Antibody mutations against a RelE/ParE family toxin

The target is a RelE/ParE family toxin from a type II toxin-antitoxin system, or possibly one domain of it. The binder is an antibody Fv, with residues numbered sequentially along each chain.

Target sequence: MEFYSVLLKPSVEKDFRGLPKAILSRVFSAIENLGEEPFPSKAAKLEGMDRTFRIRIGDYRIIYEVEKTKKVITILYVRHRREVYRRF

Starting design: VH: QVQLVQSGGGLVKPGGSLRLSCAASGFTFSSFWMSWIRQAPGKGLEWVSDINPDSGTTEYADFVKGRLTISRDNVKNSMYLHMNSLRVEDTAVYYCARFNQRFDVWGQGTLVTVSA VL: EIVMTQSPGTLSLSPGETATLSCRASQMILKHFVAWYQQRRGQAPRLLIYGASRRATDTPDRFRGSGSGTDFILTISRLEPEDFAVYYCQYHTSSSITFGQGTKLEIK

The two are predicted to dock like this:
Amino acid sequence: MEFYSVLLKPSVEKDFRGLPKAILSRVFSAIENLGEEPFPSKAAKLEGMDRTFRIRIGDYRIIYEVEKTKKVITILYVRHRREVYRRF
Amino acid sequence: QVQLVQSGGGLVKPGGSLRLSCAASGFTFSSFWMSWIRQAPGKGLEWVSDINPDSGTTEYADFVKGRLTISRDNVKNSMYLHMNSLRVEDTAVYYCARFNQRFDVWGQGTLVTVSA
Amino acid sequence: EIVMTQSPGTLSLSPGETATLSCRASQMILKHFVAWYQQRRGQAPRLLIYGASRRATDTPDRFRGSGSGTDFILTISRLEPEDFAVYYCQYHTSSSITFGQGTKLEIK
């Protein structure tokens, strides 16, 4: 089984600090699973964006990119569902 | 073969200066973050500094306080640690290492001794 | 600021035995950013494990990394004489790198 490297945008580390502890635990579990399965059944591709996906964790969303040739996943942000589309 | 060869170091008095060098071979040096890690005698590993592939971003541990400066020359495939205002506490073996989310290649280490 | 605390400080065992080395983070961290290094006396460190559980090139399969959250373990089965060394865990962020203080594995 091929494993993907996981990268975080610097702002994501700040996003983590703003999460409730129970949500953070679930977010970490989901991110760690992405390294083994970059396209889980619960992930949805974002319309209008190249190689960008979303996973729902309660009221929060993990937004990430997948680079298949380099086997890299980049976590772009983790935000409350109301915040995900305010700037896009 | 992938290799990092270090030079420089030696004995210096407090307040003095040194420049450590790290020469890379066997890989595309300009594609990797490079780092300095130090180890005081009998102590553990301590990260000092990082520099990105194109020298645009550097990071330093808090204890550095502007006294140590990392740089690189991608033409010469070399990285440097410029050490100024040295203190006795800076006495350590200094390692250069290639960083790619882990330190997968290490130099042989260079001893810096700061003593009156 | 995240601190990586290793235990025990020193572990005394005989060849053929199994070593279990612990690394605890002061808060929850992603296992993808965790690595383990071996340093034999008089030598530079070398990478053993990255991503908490993935063996680096030339790491024998008797070395196994595991863990998530705050607790990470390095297990060394069927200890060989060359395995008696100091082991460091390491975690990184986008702006800093932290090593544990080390566990010395010494021959009993």

The site spans a target strand (Ser5 to Leu8), loop residue Phe3, and helical residues including Pro10, Glu13, Phe16, Ser25, Phe28, Ile31, Glu32 and Glu36. It thus offers both hydrophobic surface and acidic side chains. Every structure here is a prediction, and every statement about binding is drawn from those predictions, not from experiment. Each variant is made from the running best, initially the starting design, and compared with it.

1. Heavy-chain Phe32 to Tyr adds a hydroxyl to a CDR-H1 ring that has no steady contact with the target. The mutation is predicted to be tolerated, with no gain, and is not kept. Tyrosine makes no steady contact either, which probably explains the indifference.

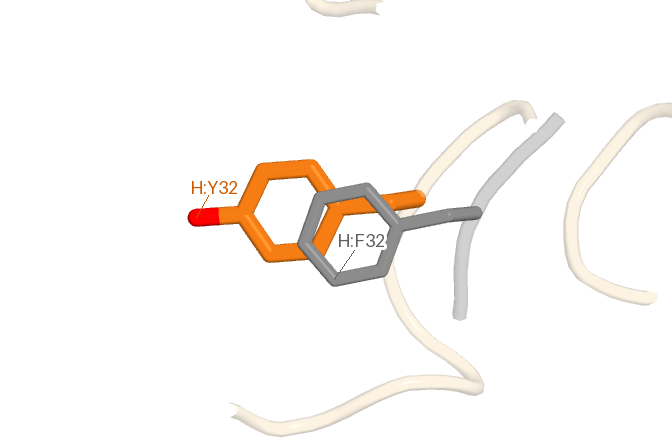
Heavy-chain Phe32 to Tyr, with the old side chain gray and the new one orange; target residues, blue in these close-ups, are too distant to appear here. In every panel, a dashed line is a polar contact in that particular model; the text goes by what most predictions agree on, which may be fewer bonds.

2. Light-chain Ile29 to Phe, Thr93 to Ile and Ser94 to Gly come together. In CDR-L1, Ile29 grazes target Phe28 and Glu32. In CDR-L3, Thr93 grazes target Glu13, while Ser94 rests against Pro10 and hydrogen-bonds to Glu13 through backbone and side chain. The calculation strongly disfavors this variant, and no reliable binding arrangement emerges. Losing the serine hydroxyl and loosening the loop could be responsible, but so could either bulkier neighbor.

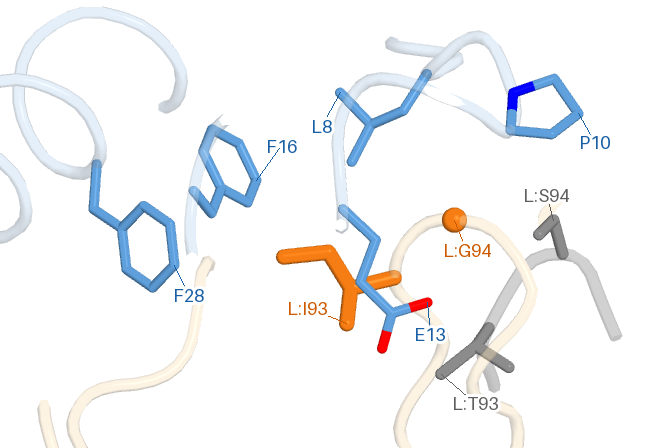
Light-chain Thr93 to Ile and Ser94 to Gly, with target Leu8, Pro10, Glu13, Phe16 and Phe28.

3. Light-chain Thr93 to Ser and Ser94 to Thr swap the same two CDR-L3 residues, one brushing target Glu13 and the other hydrogen-bonded to it. The swap is predicted to be advantageous and becomes the running best. Thr94 keeps the hydrogen bonds and now lies against Glu13 as well as Pro10, while Ser93 stays marginal and light-chain Phe33 loses contact with target Val6. Threonine's extra methyl plausibly improves the fit without sacrificing the hydroxyl, though neither mutation is tested alone.

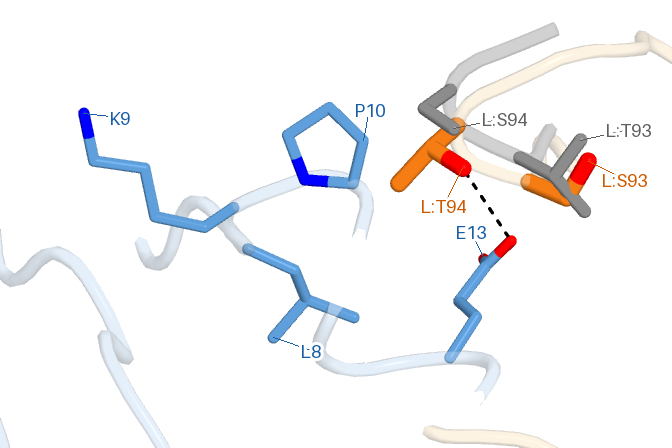
Light-chain Ser94 to Thr and Thr93 to Ser, with target Leu8, Lys9, Pro10 and Glu13.

4. Light-chain Leu30 to Arg, Ser93 to Asp and Thr94 to Arg introduce charges. Leu30, in CDR-L1, nestles among target Leu8, Phe16, Phe28, Ile31 and Glu32, while the other two meet Glu13. The combination is predicted to be severely damaging, leaving no dependable model of the complex. Arginine might seem suited to nearby glutamates, but at position 30 it would push a charge into a largely hydrophobic pocket. Asp93 may also repel Glu13.

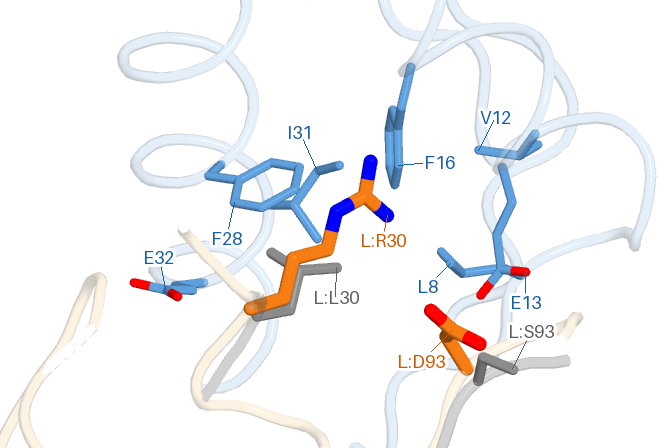
Light-chain Leu30 to Arg and Ser93 to Asp, laid onto the earlier design's pose, with target Leu8, Glu13, Phe16, Phe28, Ile31 and Glu32.

5. Light-chain Ile29 to Val shortens a side chain that only skims target Phe28 and Glu32. The calculation is essentially indifferent, so the running best stands. Valine skims the same residues, suggesting that the extra carbon contributes little.

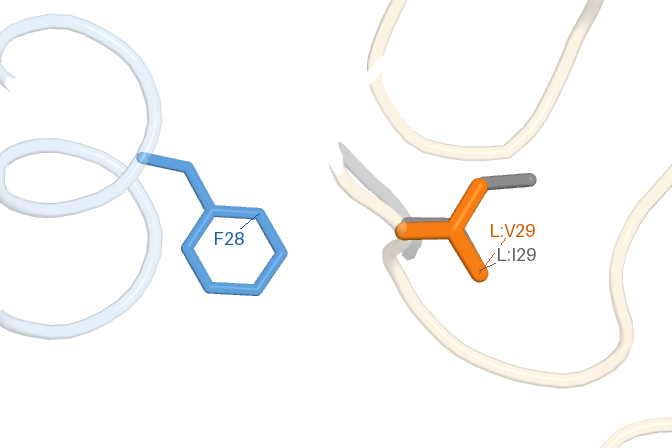
Light-chain Ile29 to Val beside target Phe28.

6. Light-chain Arg54 to Asn and Thr94 to Asn alter separate loops. In the running best, Arg54 of CDR-L2 lies against target Phe3 and forms a salt bridge with Glu36, while Thr94 holds Glu13. This pair is disfavored by the calculation and dropped. Asn54 hardly reaches Phe3 and lacks the salt bridge, and Asn94 only brushes Leu8, Pro10 and Glu13, without the hydrogen bonds. Either loss could account for the decline.

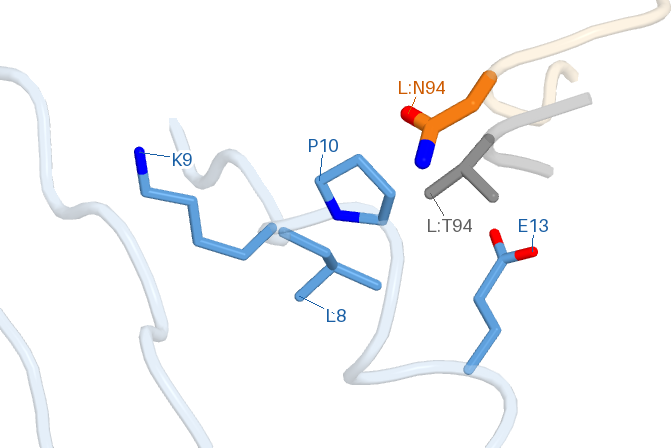
Light-chain Thr94 to Asn, with target Leu8, Lys9, Pro10 and Glu13.

7. Heavy-chain Gln101 to Arg accompanies light-chain Phe33 to Lys and Arg54 to Lys. Gln101, in CDR-H3, hydrogen-bonds to the backbone of target Val6 and touches Leu7. Phe33, in CDR-L1, covers target Leu8, and Arg54 meets Phe3 and Glu36. The predicted damage is large, and the antibody finds no convincing placement. Charged side chains may suit this rather hydrophobic strand poorly, although the cause cannot be isolated.

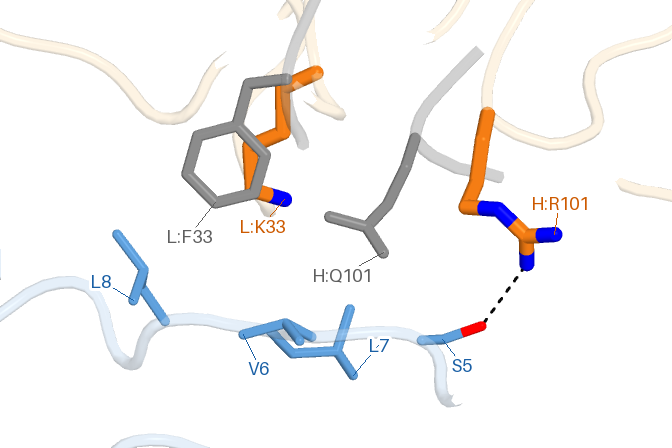
Heavy-chain Gln101 to Arg and light-chain Phe33 to Lys, with target Ser5, Val6, Leu7 and Leu8.

8. Light-chain Leu30 to Phe, Tyr91 to Asp and Ser93 to Phe change the pocket residue and two CDR-L3 residues that lightly touch target Glu13. The variant is heavily disfavored by the calculation, with no trustworthy complex to inspect. A ring may be too large for the pocket, Asp91 may repel Glu13, or Phe93 may crowd the loop.

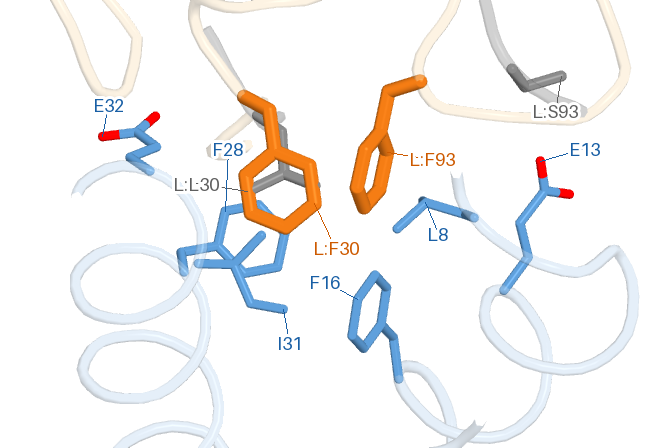
Light-chain Leu30 to Phe and Ser93 to Phe, with target Leu8, Glu13, Phe16, Phe28, Ile31 and Glu32.

9. Light-chain Leu30 to Ile and Phe33 to Trp reshape two hydrophobic residues that both contact target Leu8. These mutations are predicted to be very damaging, and the binding arrangement becomes uncertain. Hydrophobicity alone seems insufficient: isoleucine branches closer to the backbone than leucine, and tryptophan needs more room than phenylalanine.

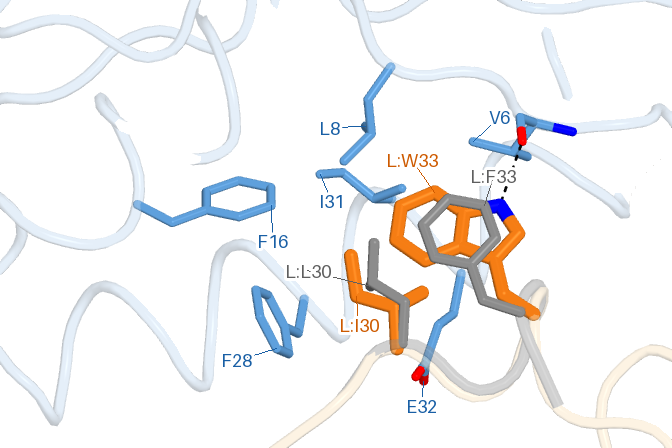
Light-chain Leu30 to Ile and Phe33 to Trp, with target Val6, Leu8, Phe16, Phe28, Ile31 and Glu32.

10. Heavy-chain Trp33 to Ala and Asp54 to Ser join light-chain Ile29 to Val. The heavy-chain residues, in CDR-H1 and CDR-H2, have no steady target contact, and Ile29 grazes target Phe28 and Glu32. The calculation favors this variant, and all three mutations enter the running best. Contacts at these positions are unchanged and do not explain the gain. Since Val29 alone was neutral, the heavy-chain mutations probably contribute indirectly.

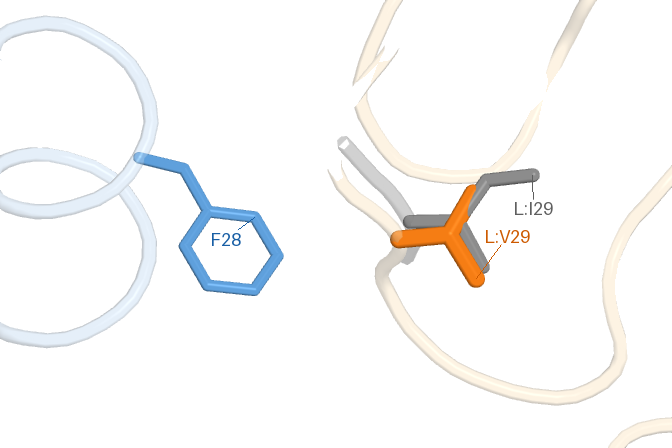
Light-chain Ile29 to Val next to target Phe28.

11. Light-chain Tyr91 to Asn replaces a ring that just reaches target Glu13 with a small amide. It is predicted to be tolerated but brings no advantage, so tyrosine stays. Asn91 has no steady target contact, implying that the original touch matters little.

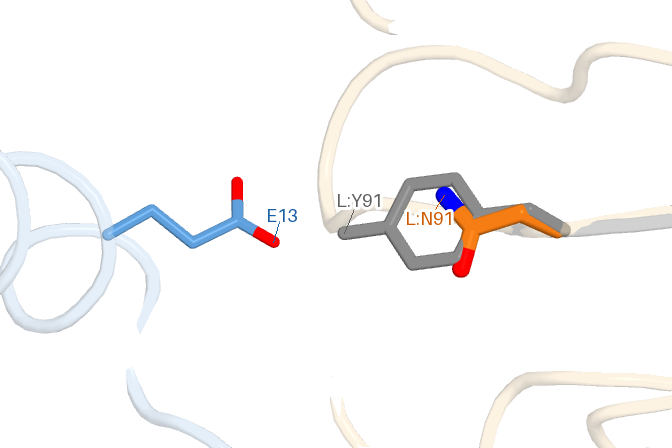
Light-chain Tyr91 to Asn near target Glu13.

12. Heavy-chain Gln101 to Ile comes with light-chain Met28 to Ile and Arg54 to Pro. Gln101 hydrogen-bonds to the target Val6 backbone, Met28 of CDR-L1 lies across target Ser25 and Phe28, and Arg54 meets Phe3 and Glu36. The set is strongly disfavored by the calculation and yields no credible complex. Isoleucine's side chain cannot hydrogen-bond as glutamine's does or reach as far as methionine's, and proline may distort CDR-L2. Any of these could matter.

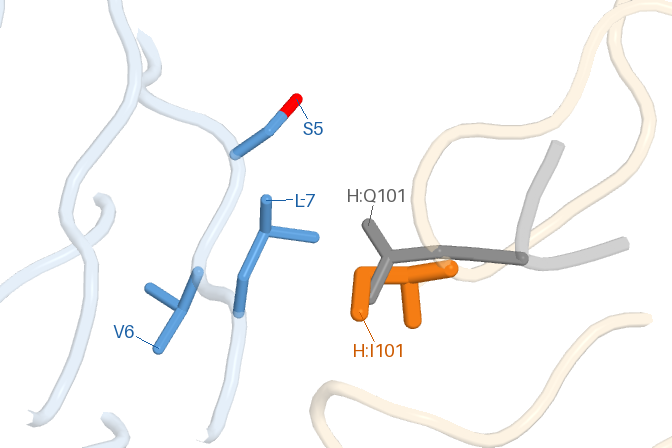
Heavy-chain Gln101 to Ile, with target Ser5, Val6 and Leu7.

13. Light-chain His32 to Leu replaces a polar CDR-L1 ring that, in the running best, contacts target Phe3, Val6 and Glu32. This mutation is predicted to be highly advantageous and gives the new running best. Leu32 keeps Val6 and Glu32, leaves Phe3 and gains Ile31. Elsewhere, light-chain Thr94 regains contact with target Pro10, and Arg54 loses its salt bridge with Glu36. Leucine probably suits the hydrophobic surface between Val6 and Ile31 better than histidine, and the salt bridge appears dispensable.

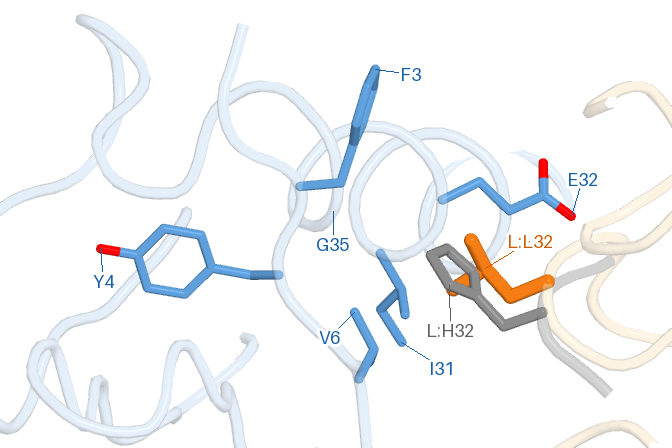
Light-chain His32 to Leu, with target Phe3, Tyr4, Val6, Ile31, Glu32 and Gly35.

14. Light-chain Leu30 to Tyr and Thr94 to Ile alter the pocket residue and the threonine that now contacts target Leu8, Pro10 and Glu13. The calculation disfavors the pair by a wide margin and cannot place the antibody reliably. Tyrosine may overfill the pocket, while isoleucine keeps threonine's branching but lacks its hydroxyl for Glu13.

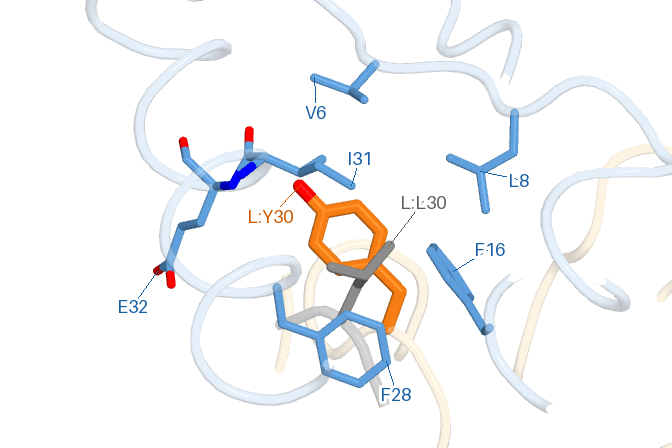
Light-chain Leu30 to Tyr, with target Val6, Leu8, Phe16, Phe28, Ile31 and Glu32.

15. Light-chain Leu30 to Phe and Phe33 to Ile enlarge the pocket residue and shrink its neighbor on target Leu8. Severe damage is predicted, with no well-defined complex, and the running best is retained. Moving bulk from one position to the other apparently does not preserve the fit.

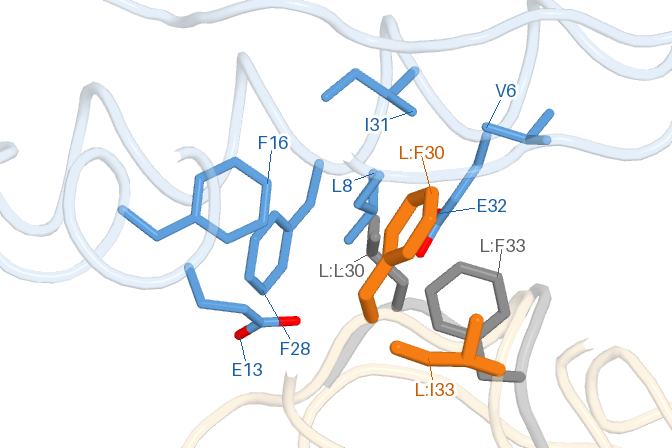
Light-chain Leu30 to Phe and Phe33 to Ile, with target Val6, Leu8, Glu13, Phe16, Phe28, Ile31 and Glu32.

The overall best is variant 13, which the calculation strongly favors over the starting design and models with a well-defined interface. It carries heavy-chain Trp33 to Ala and Asp54 to Ser, and light-chain Ile29 to Val, His32 to Leu, Thr93 to Ser and Ser94 to Thr.

Final design: VH: QVQLVQSGGGLVKPGGSLRLSCAASGFTFSSFAMSWIRQAPGKGLEWVSDINPSSGTTEYADFVKGRLTISRDNVKNSMYLHMNSLRVEDTAVYYCARFNQRFDVWGQGTLVTVSA VL: EIVMTQSPGTLSLSPGETATLSCRASQMVLKLFVAWYQQRRGQAPRLLIYGASRRATDTPDRFRGSGSGTDFILTISRLEPEDFAVYYCQYHSTSSITFGQGTKLEIK

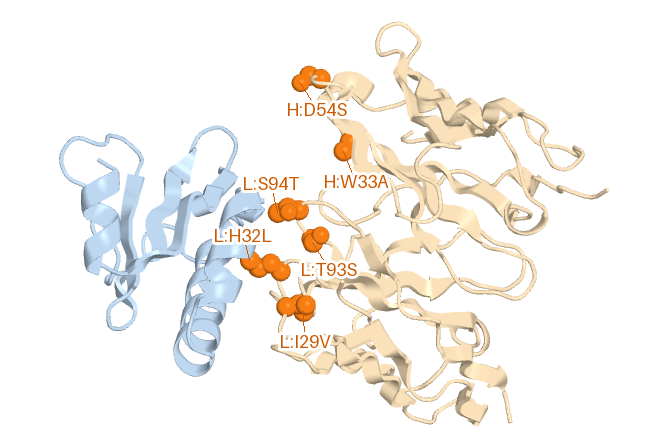
The final complex, with the target pale blue, the binder pale orange and the side chains that differ from the start shown as orange spheres.

Against this target, the predictions favor a closely fitted hydrophobic CDR-L1. Light-chain Leu30 fills the pocket lined by target Leu8, Phe16, Phe28 and Ile31, and light-chain Leu32, the only gain traced to a single mutation, covers Val6 and Ile31. Around them, light-chain Met28 and Phe33 rest on target Phe28 and Leu8 respectively, and Lys31 makes a backbone hydrogen bond to Glu32.

At the edges, the predictions favor neutral hydrogen-bonding side chains: a small hydroxyl-bearing residue, preferably threonine, at light-chain position 94 for target Glu13, and heavy-chain Gln101 for the Val6 backbone. Light-chain Arg54 rests on target Phe3 without needing its salt bridge. Heavy-chain position 32 and light-chain positions 29 and 91 allow some latitude.

The predictions argue against adding charge or changing shape at light-chain positions 30 and 33, and against removing the hydroxyl at position 94. Those mutations always came with others, so each warning rests on a recurring pattern rather than an isolated test.